Interviewer: The target is a colicin E3/pyocin S6 family cytotoxin from Paraburkholderia, possibly one domain of it: MATLNAGGNGGDGRQTNPSKADSPVWQGLNNAGKGIKTDGQLFYEWDYTHSDIEVYNKRGEHLGSMDPVTGQIYKPAVRGRTLNR

The starting nanobody, numbered sequentially like the target, is: QVQLVESGGGLVQAGGSLRLSCAASGSEVSSYMPGWYRQAPGKQRELVAAILPAGSIIYADSVKGRFTISRDNAKNTVYLQMNSLKPGDTAVYYCNLNKLSYRSTQNYWGQGTQVTVSS

Predicted complex (target, then binder):
Amino acid sequence: MATLNAGGNGGDGRQTNPSKADSPVWQGLNNAGKGIKTDGQLFYEWDYTHSDIEVYNKRGEHLGSMDPVTGQIYKPAVRGRTLNR
Amino acid sequence: QVQLVESGGGLVQAGGSLRLSCAASGSEVSSYMPGWYRQAPGKQRELVAAILPAGSIIYADSVKGRFTISRDNAKNTVYLQMNSLKPGDTAVYYCNLNKLSYRSTQNYWGQGTQVTVSS
Repeated sequence: MATLNAGGNGGDGRQTNPSKADSPVWQGLNNAGKGIKTDGQLFYEWDYTHSDIEVYNKRGEHLGSMDPVTGQIYKPAVRGRTLNR
Repeated sequence: QVQLVESGGGLVQAGGSLRLSCAASGSEVSSYMPGWYRQAPGKQRELVAAILPAGSIIYADSVKGRFTISRDNAKNTVYLQMNSLKPGDTAVYYCNLNKLSYRSTQNYWGQGTQVTVSS
């Protein structure tokens, strides 16, 4: 079985850079204003640099990066990264 | 070691229903973000449904209203109830457990179960 790898762009050489409109994960989240999405508990921000989704808690603390095709957390939290809301 | 075994796939007529099961061993399903994914021939694997860390559920647009993901922590099992099946739902379906962690990630896949929807 092929493994989905964390690389922000497909990991094992596969192209996985969808636009926001083509991300099933992003399209499945609710709007939270100012380009931010939510699932009711966590907040999600599109990362144009890596074409992935940054995940934050309600306190604005970064929890990790999410693959926009699979919804899986594939990079750990970055210390000190915060969401301004 | 975490192991995932999918079952419940098969051949079904369009309009029919199937219930997929994903039995986990080696760890508690409740500690993970569970999800179902599918891959049709010649296509990339796509998200079908996932339970997010806070318990909220996301579905692919193509299955909303027809599919339901759930879990039974006492049986350590994740389910996908598939109703109103269409030929376009034909794919191998994979169970996944993914853990949100500050310093690490864990990601486990099952072997897959074939679902074939005939017209």

Designer: Every structure and every change in binding here is computed, not measured.

Interviewer: The first design pairs p.Tyr102Trp with p.Asn107Thr in the nanobody's CDR3 loop. What do the original residues touch?

Designer: Tyr102 grazes the target's Pro76 and Ala77, and Asn107 hydrogen-bonds to its Gln72. Predicted binding is about unchanged, so the starting nanobody remains the baseline. Trp102 finds no lasting contact and Thr107 only brushes Gln72, suggesting that Asn107's bond is dispensable.

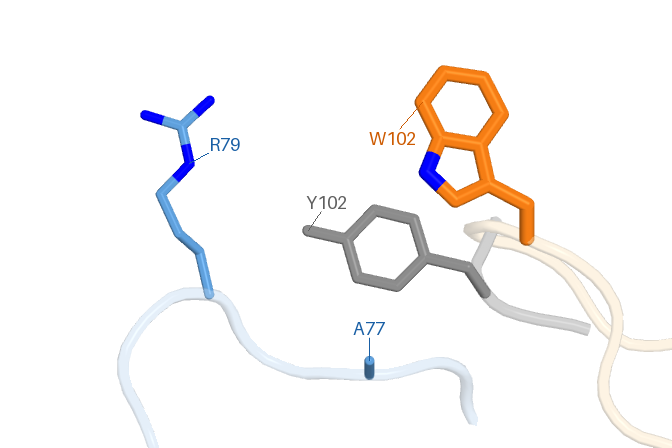
The p.Tyr102Trp site near target Ala77 and Arg79, with the old side chain gray, the new one orange and target residues blue. Dashes in these pictures mark polar contacts in a single prediction; the text counts only contacts that most of the models share.

Interviewer: What about p.Leu52Gly, in CDR2?

Designer: Leu52 rests against the target's Asp39. The design is predicted to bind more weakly, and cannot be placed reliably on the target. Glycine has no side chain, so it probably leaves that surface uncovered.

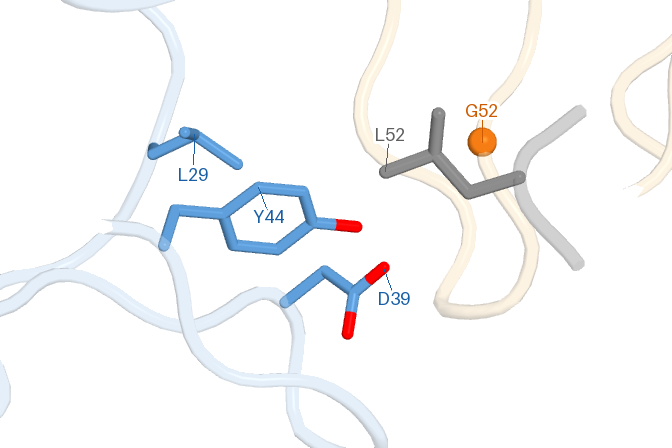
The p.Leu52Gly site with target Leu29, Asp39 and Tyr44.

Interviewer: And p.Leu52Asn with p.Leu100Phe?

Designer: Alongside Leu52's contact with target Asp39, this alters CDR3's Leu100, which nestles against target Leu63 and Ile73. The pair is inferior by the score, with an uncertain docking position. Asparagine may be too short and polar, or phenylalanine too bulky; the two effects cannot be separated.

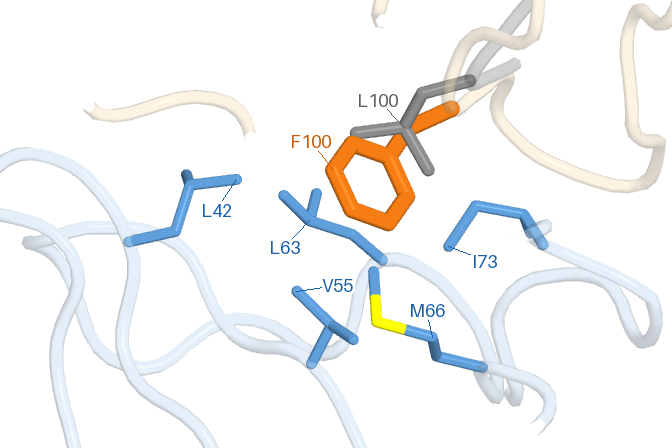
The p.Leu100Phe site among target Leu42, Val55, Leu63, Met66 and Ile73.

Interviewer: How does p.Ile58Asp fare with p.Tyr102Phe?

Designer: Ile58, in CDR2, leans on Val25 in a target helix, while Tyr102 skims target Pro76 and Ala77. This design is less likely to bind, by the model, and has no dependable placement. A charge beside hydrophobic valine seems a likelier cause than tyrosine's lost hydroxyl.

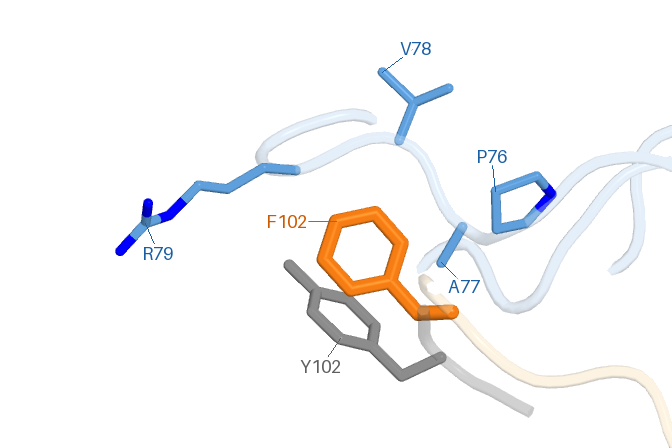
The p.Tyr102Phe variant laid onto the earlier pose, near target Pro76, Ala77 and Arg79.

Interviewer: What happens with p.Pro53Glu and p.Thr105Gly?

Designer: CDR2's Pro53 sits against target Leu42, and CDR3's Thr105 against target Ile73 and Tyr74. Together the mutations are predicted to diminish binding, leaving the complex poorly defined. Both may loosen their loops, and glutamate also brings charge to a nonpolar contact.

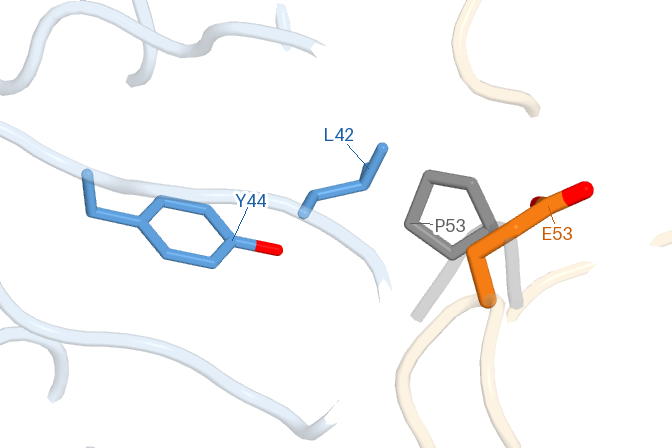
The p.Pro53Glu site beside target Leu42 and Tyr44.

Interviewer: Suppose p.Tyr102Lys comes alone.

Designer: That replaces the ring lying lightly against target Pro76 and Ala77. The score is essentially level. Lys102 grazes the same residues, so this position seems peripheral enough to accept a charge.

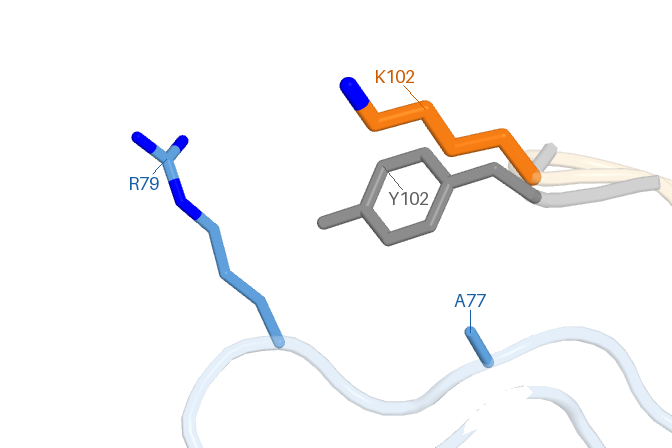
The p.Tyr102Lys site near target Ala77 and Arg79.

Interviewer: And p.Tyr102Val with p.Ser104Gly?

Designer: Both CDR3 residues brush the target's Pro76, and Tyr102 also reaches its Ala77. The model finds binding about as likely as before, and the baseline stands. Neither replacement keeps a stable contact, implying that those light touches contribute little.

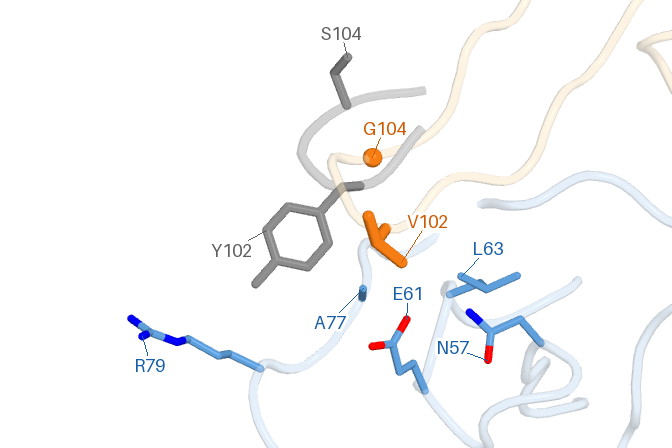
The p.Tyr102Val and p.Ser104Gly sites with target Asn57, Glu61, Leu63, Ala77 and Arg79.

Interviewer: What does p.Asn96Lys do?

Designer: Asn96, at the base of CDR3, hydrogen-bonds to target Gln72. The mutation is predicted to diminish binding, and no trustworthy arrangement emerges. Long, charged lysine probably cannot reproduce the compact amide's bonding geometry.

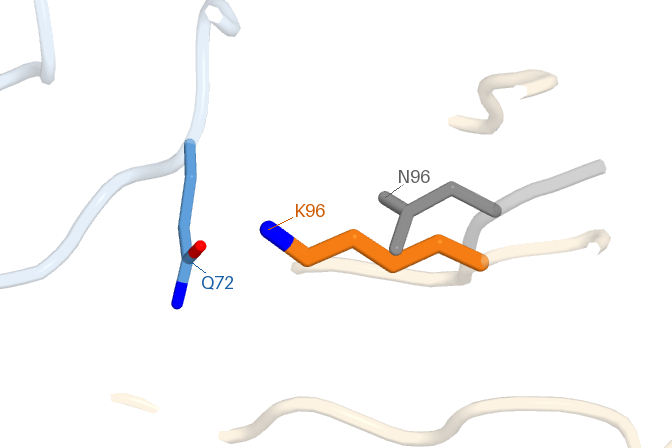
The p.Asn96Lys site facing target Gln72.

Interviewer: How about p.Ala54Gly with p.Tyr102Pro?

Designer: Ala54, in CDR2, touches target Gln41, while Tyr102 has its faint contact with target Pro76 and Ala77. This design is predicted to bind more tightly and becomes the baseline. Gly54's backbone hydrogen-bonds to target Asp39, and Pro102 just brushes Pro76. Glycine may let the turn approach more closely, though proline could also help by stiffening CDR3.

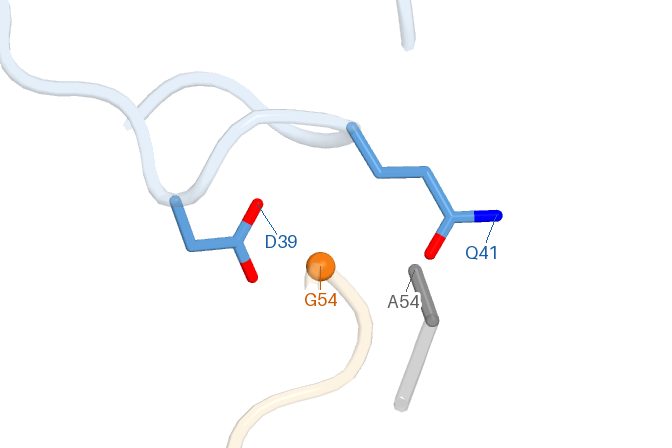
The p.Ala54Gly site beside target Asp39 and Gln41.

Interviewer: On that baseline, what of p.Asn96Thr and p.Thr105Tyr?

Designer: Asn96 bonds to target Gln72, and Thr105 lies against target Ile73 and Tyr74. By the score, the combination is inferior. Thr96 has no consistent partner, and Tyr105 merely grazes Ile73. Threonine may fall short of Gln72, while the large ring seems to fit poorly.

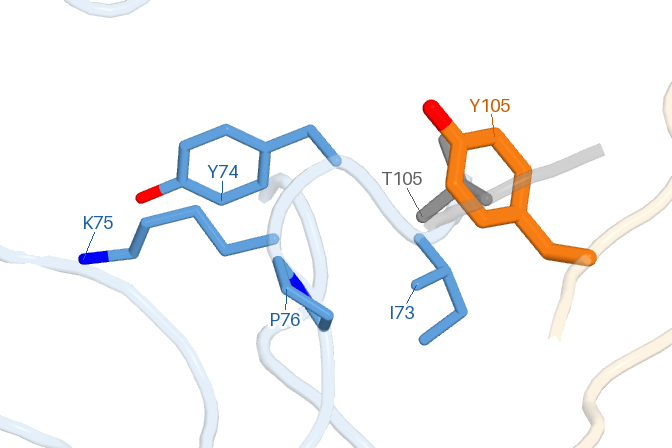
The p.Thr105Tyr site along target Ile73, Tyr74, Lys75 and Pro76.

Interviewer: And p.Leu52Arg with p.Thr105Val?

Designer: In this baseline, Leu52 covers target Leu29 and Asp39, and Thr105 meets target Ile73 and Tyr74. Predicted binding holds steady, so neither is carried forward. Arg52 keeps leucine's partners, adds target Gly28 and hydrogen-bonds to the backbone of target Val25. Val105 extends its contacts to target Lys75 and Pro76, but binder Ser56 stops resting on Asp39. Arginine's long stem may stand in for leucine, yet the added contacts bring no net gain.

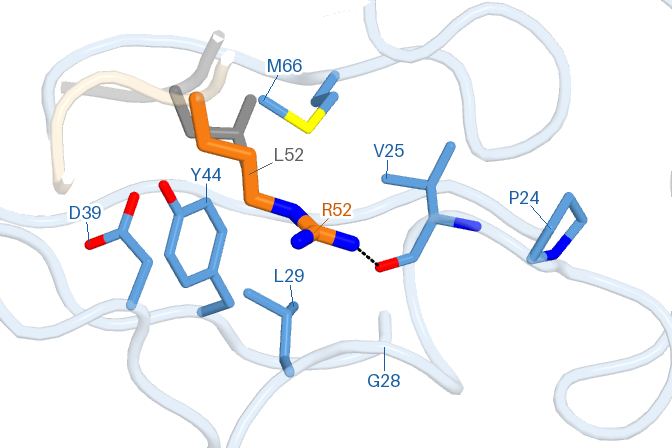
The p.Leu52Arg site with target Val25, Gly28, Leu29 and Asp39.

Interviewer: What about p.Leu52Val with p.Gly55Pro?

Designer: Both are in CDR2, where Leu52 contacts target Leu29 and Asp39, and Gly55 skims Asp39. The model makes this design less likely to bind. The nanobody shifts, leaving Val52 brushing target Thr70 and Gly71 and Pro55 without a stable partner. Its Pro53 trades target Leu42 for Asp39, Tyr44 and Met66. Hydrogen bonds from binder Gly54 to Asp39 and from framework Tyr37 to Thr70's backbone disappear. Valine's shorter reach or proline's rigidity could be responsible.

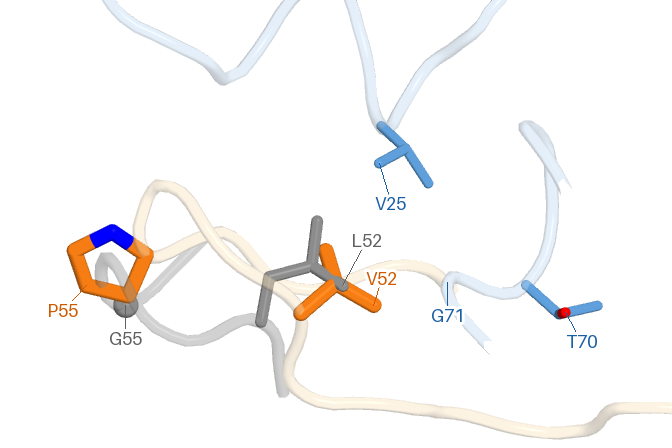
The p.Leu52Val and p.Gly55Pro sites, with the old binder laid onto the new pose, near target Val25, Thr70 and Gly71.

Interviewer: How do p.Asn96Tyr and p.Ser104Tyr fare?

Designer: Asn96 has its bond to target Gln72, while Ser104 now has no regular contact. Weaker binding is predicted. The nanobody moves, with Tyr96 lying against Gln72 and bonding to the backbone of target Thr70; Tyr104 finds no lasting partner. Taken with lysine and threonine, this suggests that position 96 suits asparagine's particular size and shape.

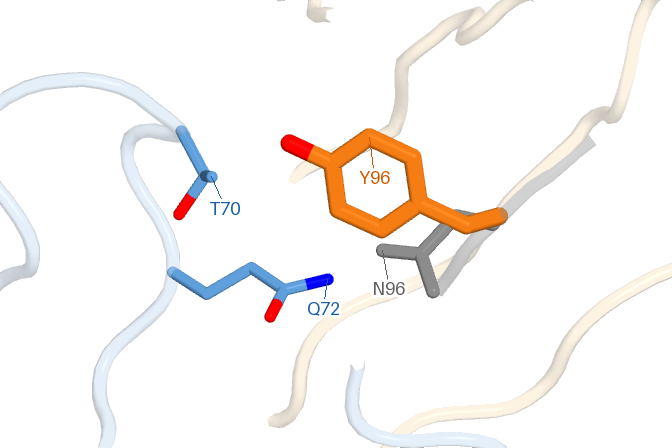
The p.Asn96Tyr site beside target Thr70 and Gln72.

Interviewer: And p.Gly54Glu with p.Ser104Asn?

Designer: Gly54 bonds through its backbone to target Asp39, and Ser104 is essentially free. The design is predicted to bind far more weakly, with no reliable docking position. Glutamate is the likelier cause, since it could crowd the turn and repel Asp39, but it is not tested alone.

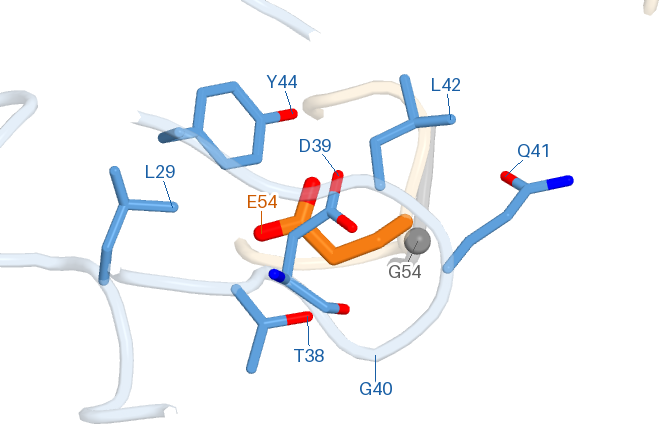
The p.Gly54Glu variant laid onto the earlier pose, near target Asp39, Gly40, Gln41 and Leu42.

Interviewer: What comes of p.Ile58His?

Designer: Ile58 makes the hydrophobic contact with target Val25. The mutation is inferior by the score. The binder repositions and His58 meets target Pro24 instead, while binder Leu52 leaves target Leu29 and binder Ser56 no longer rests on target Asp39. As with aspartate, a more polar residue seems less able to seat CDR2 against the helix.

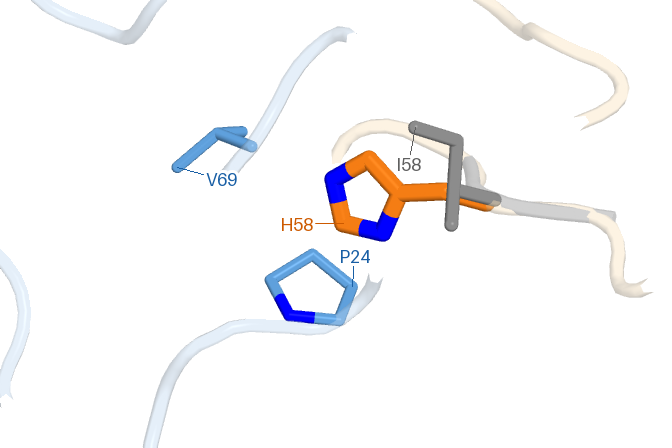
The p.Ile58His site, with the old binder laid onto the new pose, near target Pro24 and Val69.

Interviewer: What about p.Ser56Val with p.Leu100Gly?

Designer: CDR2's Ser56 touches target Asp39 and hydrogen-bonds to its backbone, while Leu100 contacts target Leu63, Ile73 and Pro76. By the model, this design is much less likely to bind, and its placement is unresolved. Valine lacks the hydroxyl and glycine removes the hydrophobic side chain; either loss could matter.

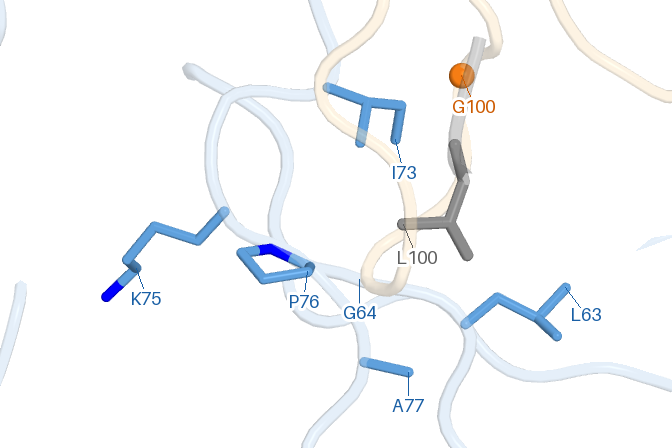
The p.Leu100Gly variant laid onto the earlier pose, near target Leu63, Ile73 and Pro76.

Interviewer: And p.Ser56Thr with p.Leu100Ile?

Designer: Again, Ser56 engages target Asp39, and Leu100 meets target Leu63, Ile73 and Pro76. The pair is predicted to boost binding greatly and becomes the baseline. Thr56 retains serine's contacts and adds a backbone-to-backbone hydrogen bond with Asp39. Ile100 keeps Leu63 and Ile73 but drops Pro76. Both preserve the original chemistry while branching near the backbone, which may steady the loops, though neither can take the credit alone.

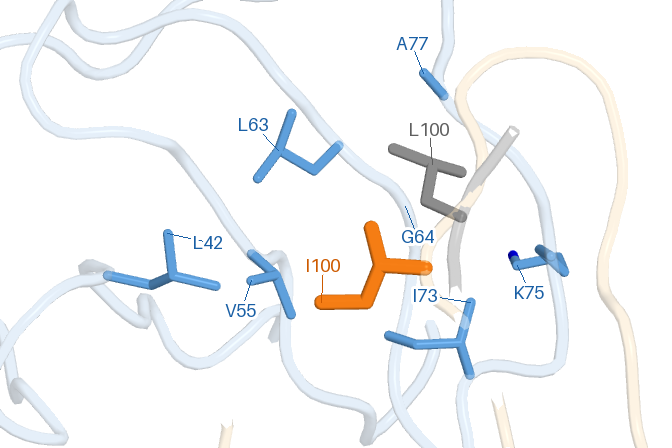
The p.Leu100Ile site among target Leu42, Val55, Leu63 and Ile73.

Interviewer: What does p.Asn98Gln do?

Designer: Asn98, in CDR3, lies against target Gln72 and hydrogen-bonds to the backbone of target Ile73. The design is predicted to bind more tightly and is carried forward. Gln98 bonds to the backbones of target Gly71 and Ile73 and presses against Gln72 and Ile73, probably thanks to its extra methylene. Binder Tyr37 gains a bond to Gln72, and binder Pro102 reaches target Leu63. Meanwhile, binder Met33 loses target Met66, and binder Thr105 loses Ile73 and Tyr74.

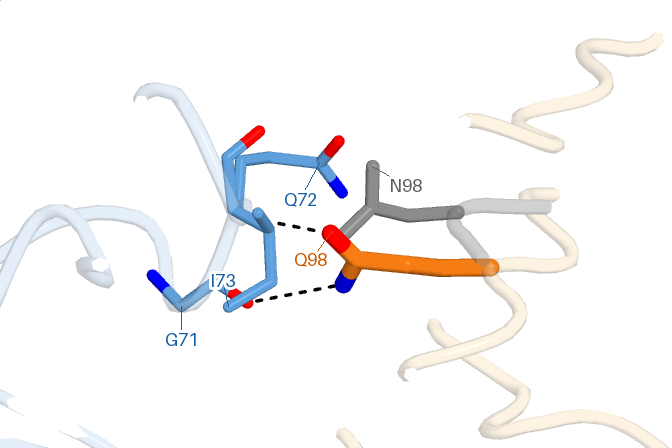
The p.Asn98Gln site alongside target Gly71, Gln72 and Ile73.

Interviewer: Which design is best overall?

Designer: That one, combining p.Ala54Gly, p.Ser56Thr, p.Asn98Gln, p.Leu100Ile and p.Tyr102Pro. It is predicted to bind far more tightly than the start, with a confidently modelled interface. Its sequence is: QVQLVESGGGLVQAGGSLRLSCAASGSEVSSYMPGWYRQAPGKQRELVAAILPGGTIIYADSVKGRFTISRDNAKNTVYLQMNSLKPGDTAVYYCNLQKISPRSTQNYWGQGTQVTVSS

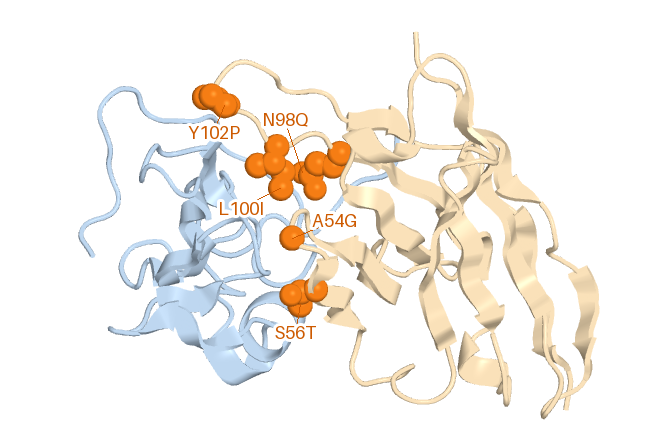
The whole final complex, with the target pale blue, the binder pale orange and side chains differing from the start as orange spheres.

Interviewer: So what does this target want from a binder?

Designer: The predictions favor hydrogen bonds to two target loops, flanked by moderately sized hydrophobic side chains. At the target's Asp39, they favor glycine at binder position 54 and a small hydroxyl-bearing residue, threonine, at 56. Along the target's Thr70 to Ile73, they favor the binder's framework Tyr37 and amides of matching length: asparagine at 96 and glutamine at 98.

Around those bonds, binder Ile58 suits target Val25, binder Pro53 suits target Leu42, and binder Ile100 suits target Leu63 and Ile73. Binder position 52 appears to need leucine's reach or more, while 102 tolerates varied chemistry. The predictions argue against shortening 52, putting polar residues at 58 or replacing Asn96. With less certainty, because those mutations come in pairs, they also disfavor glutamate at 53 or 54, proline at 55, and glycine or an aromatic ring at 100.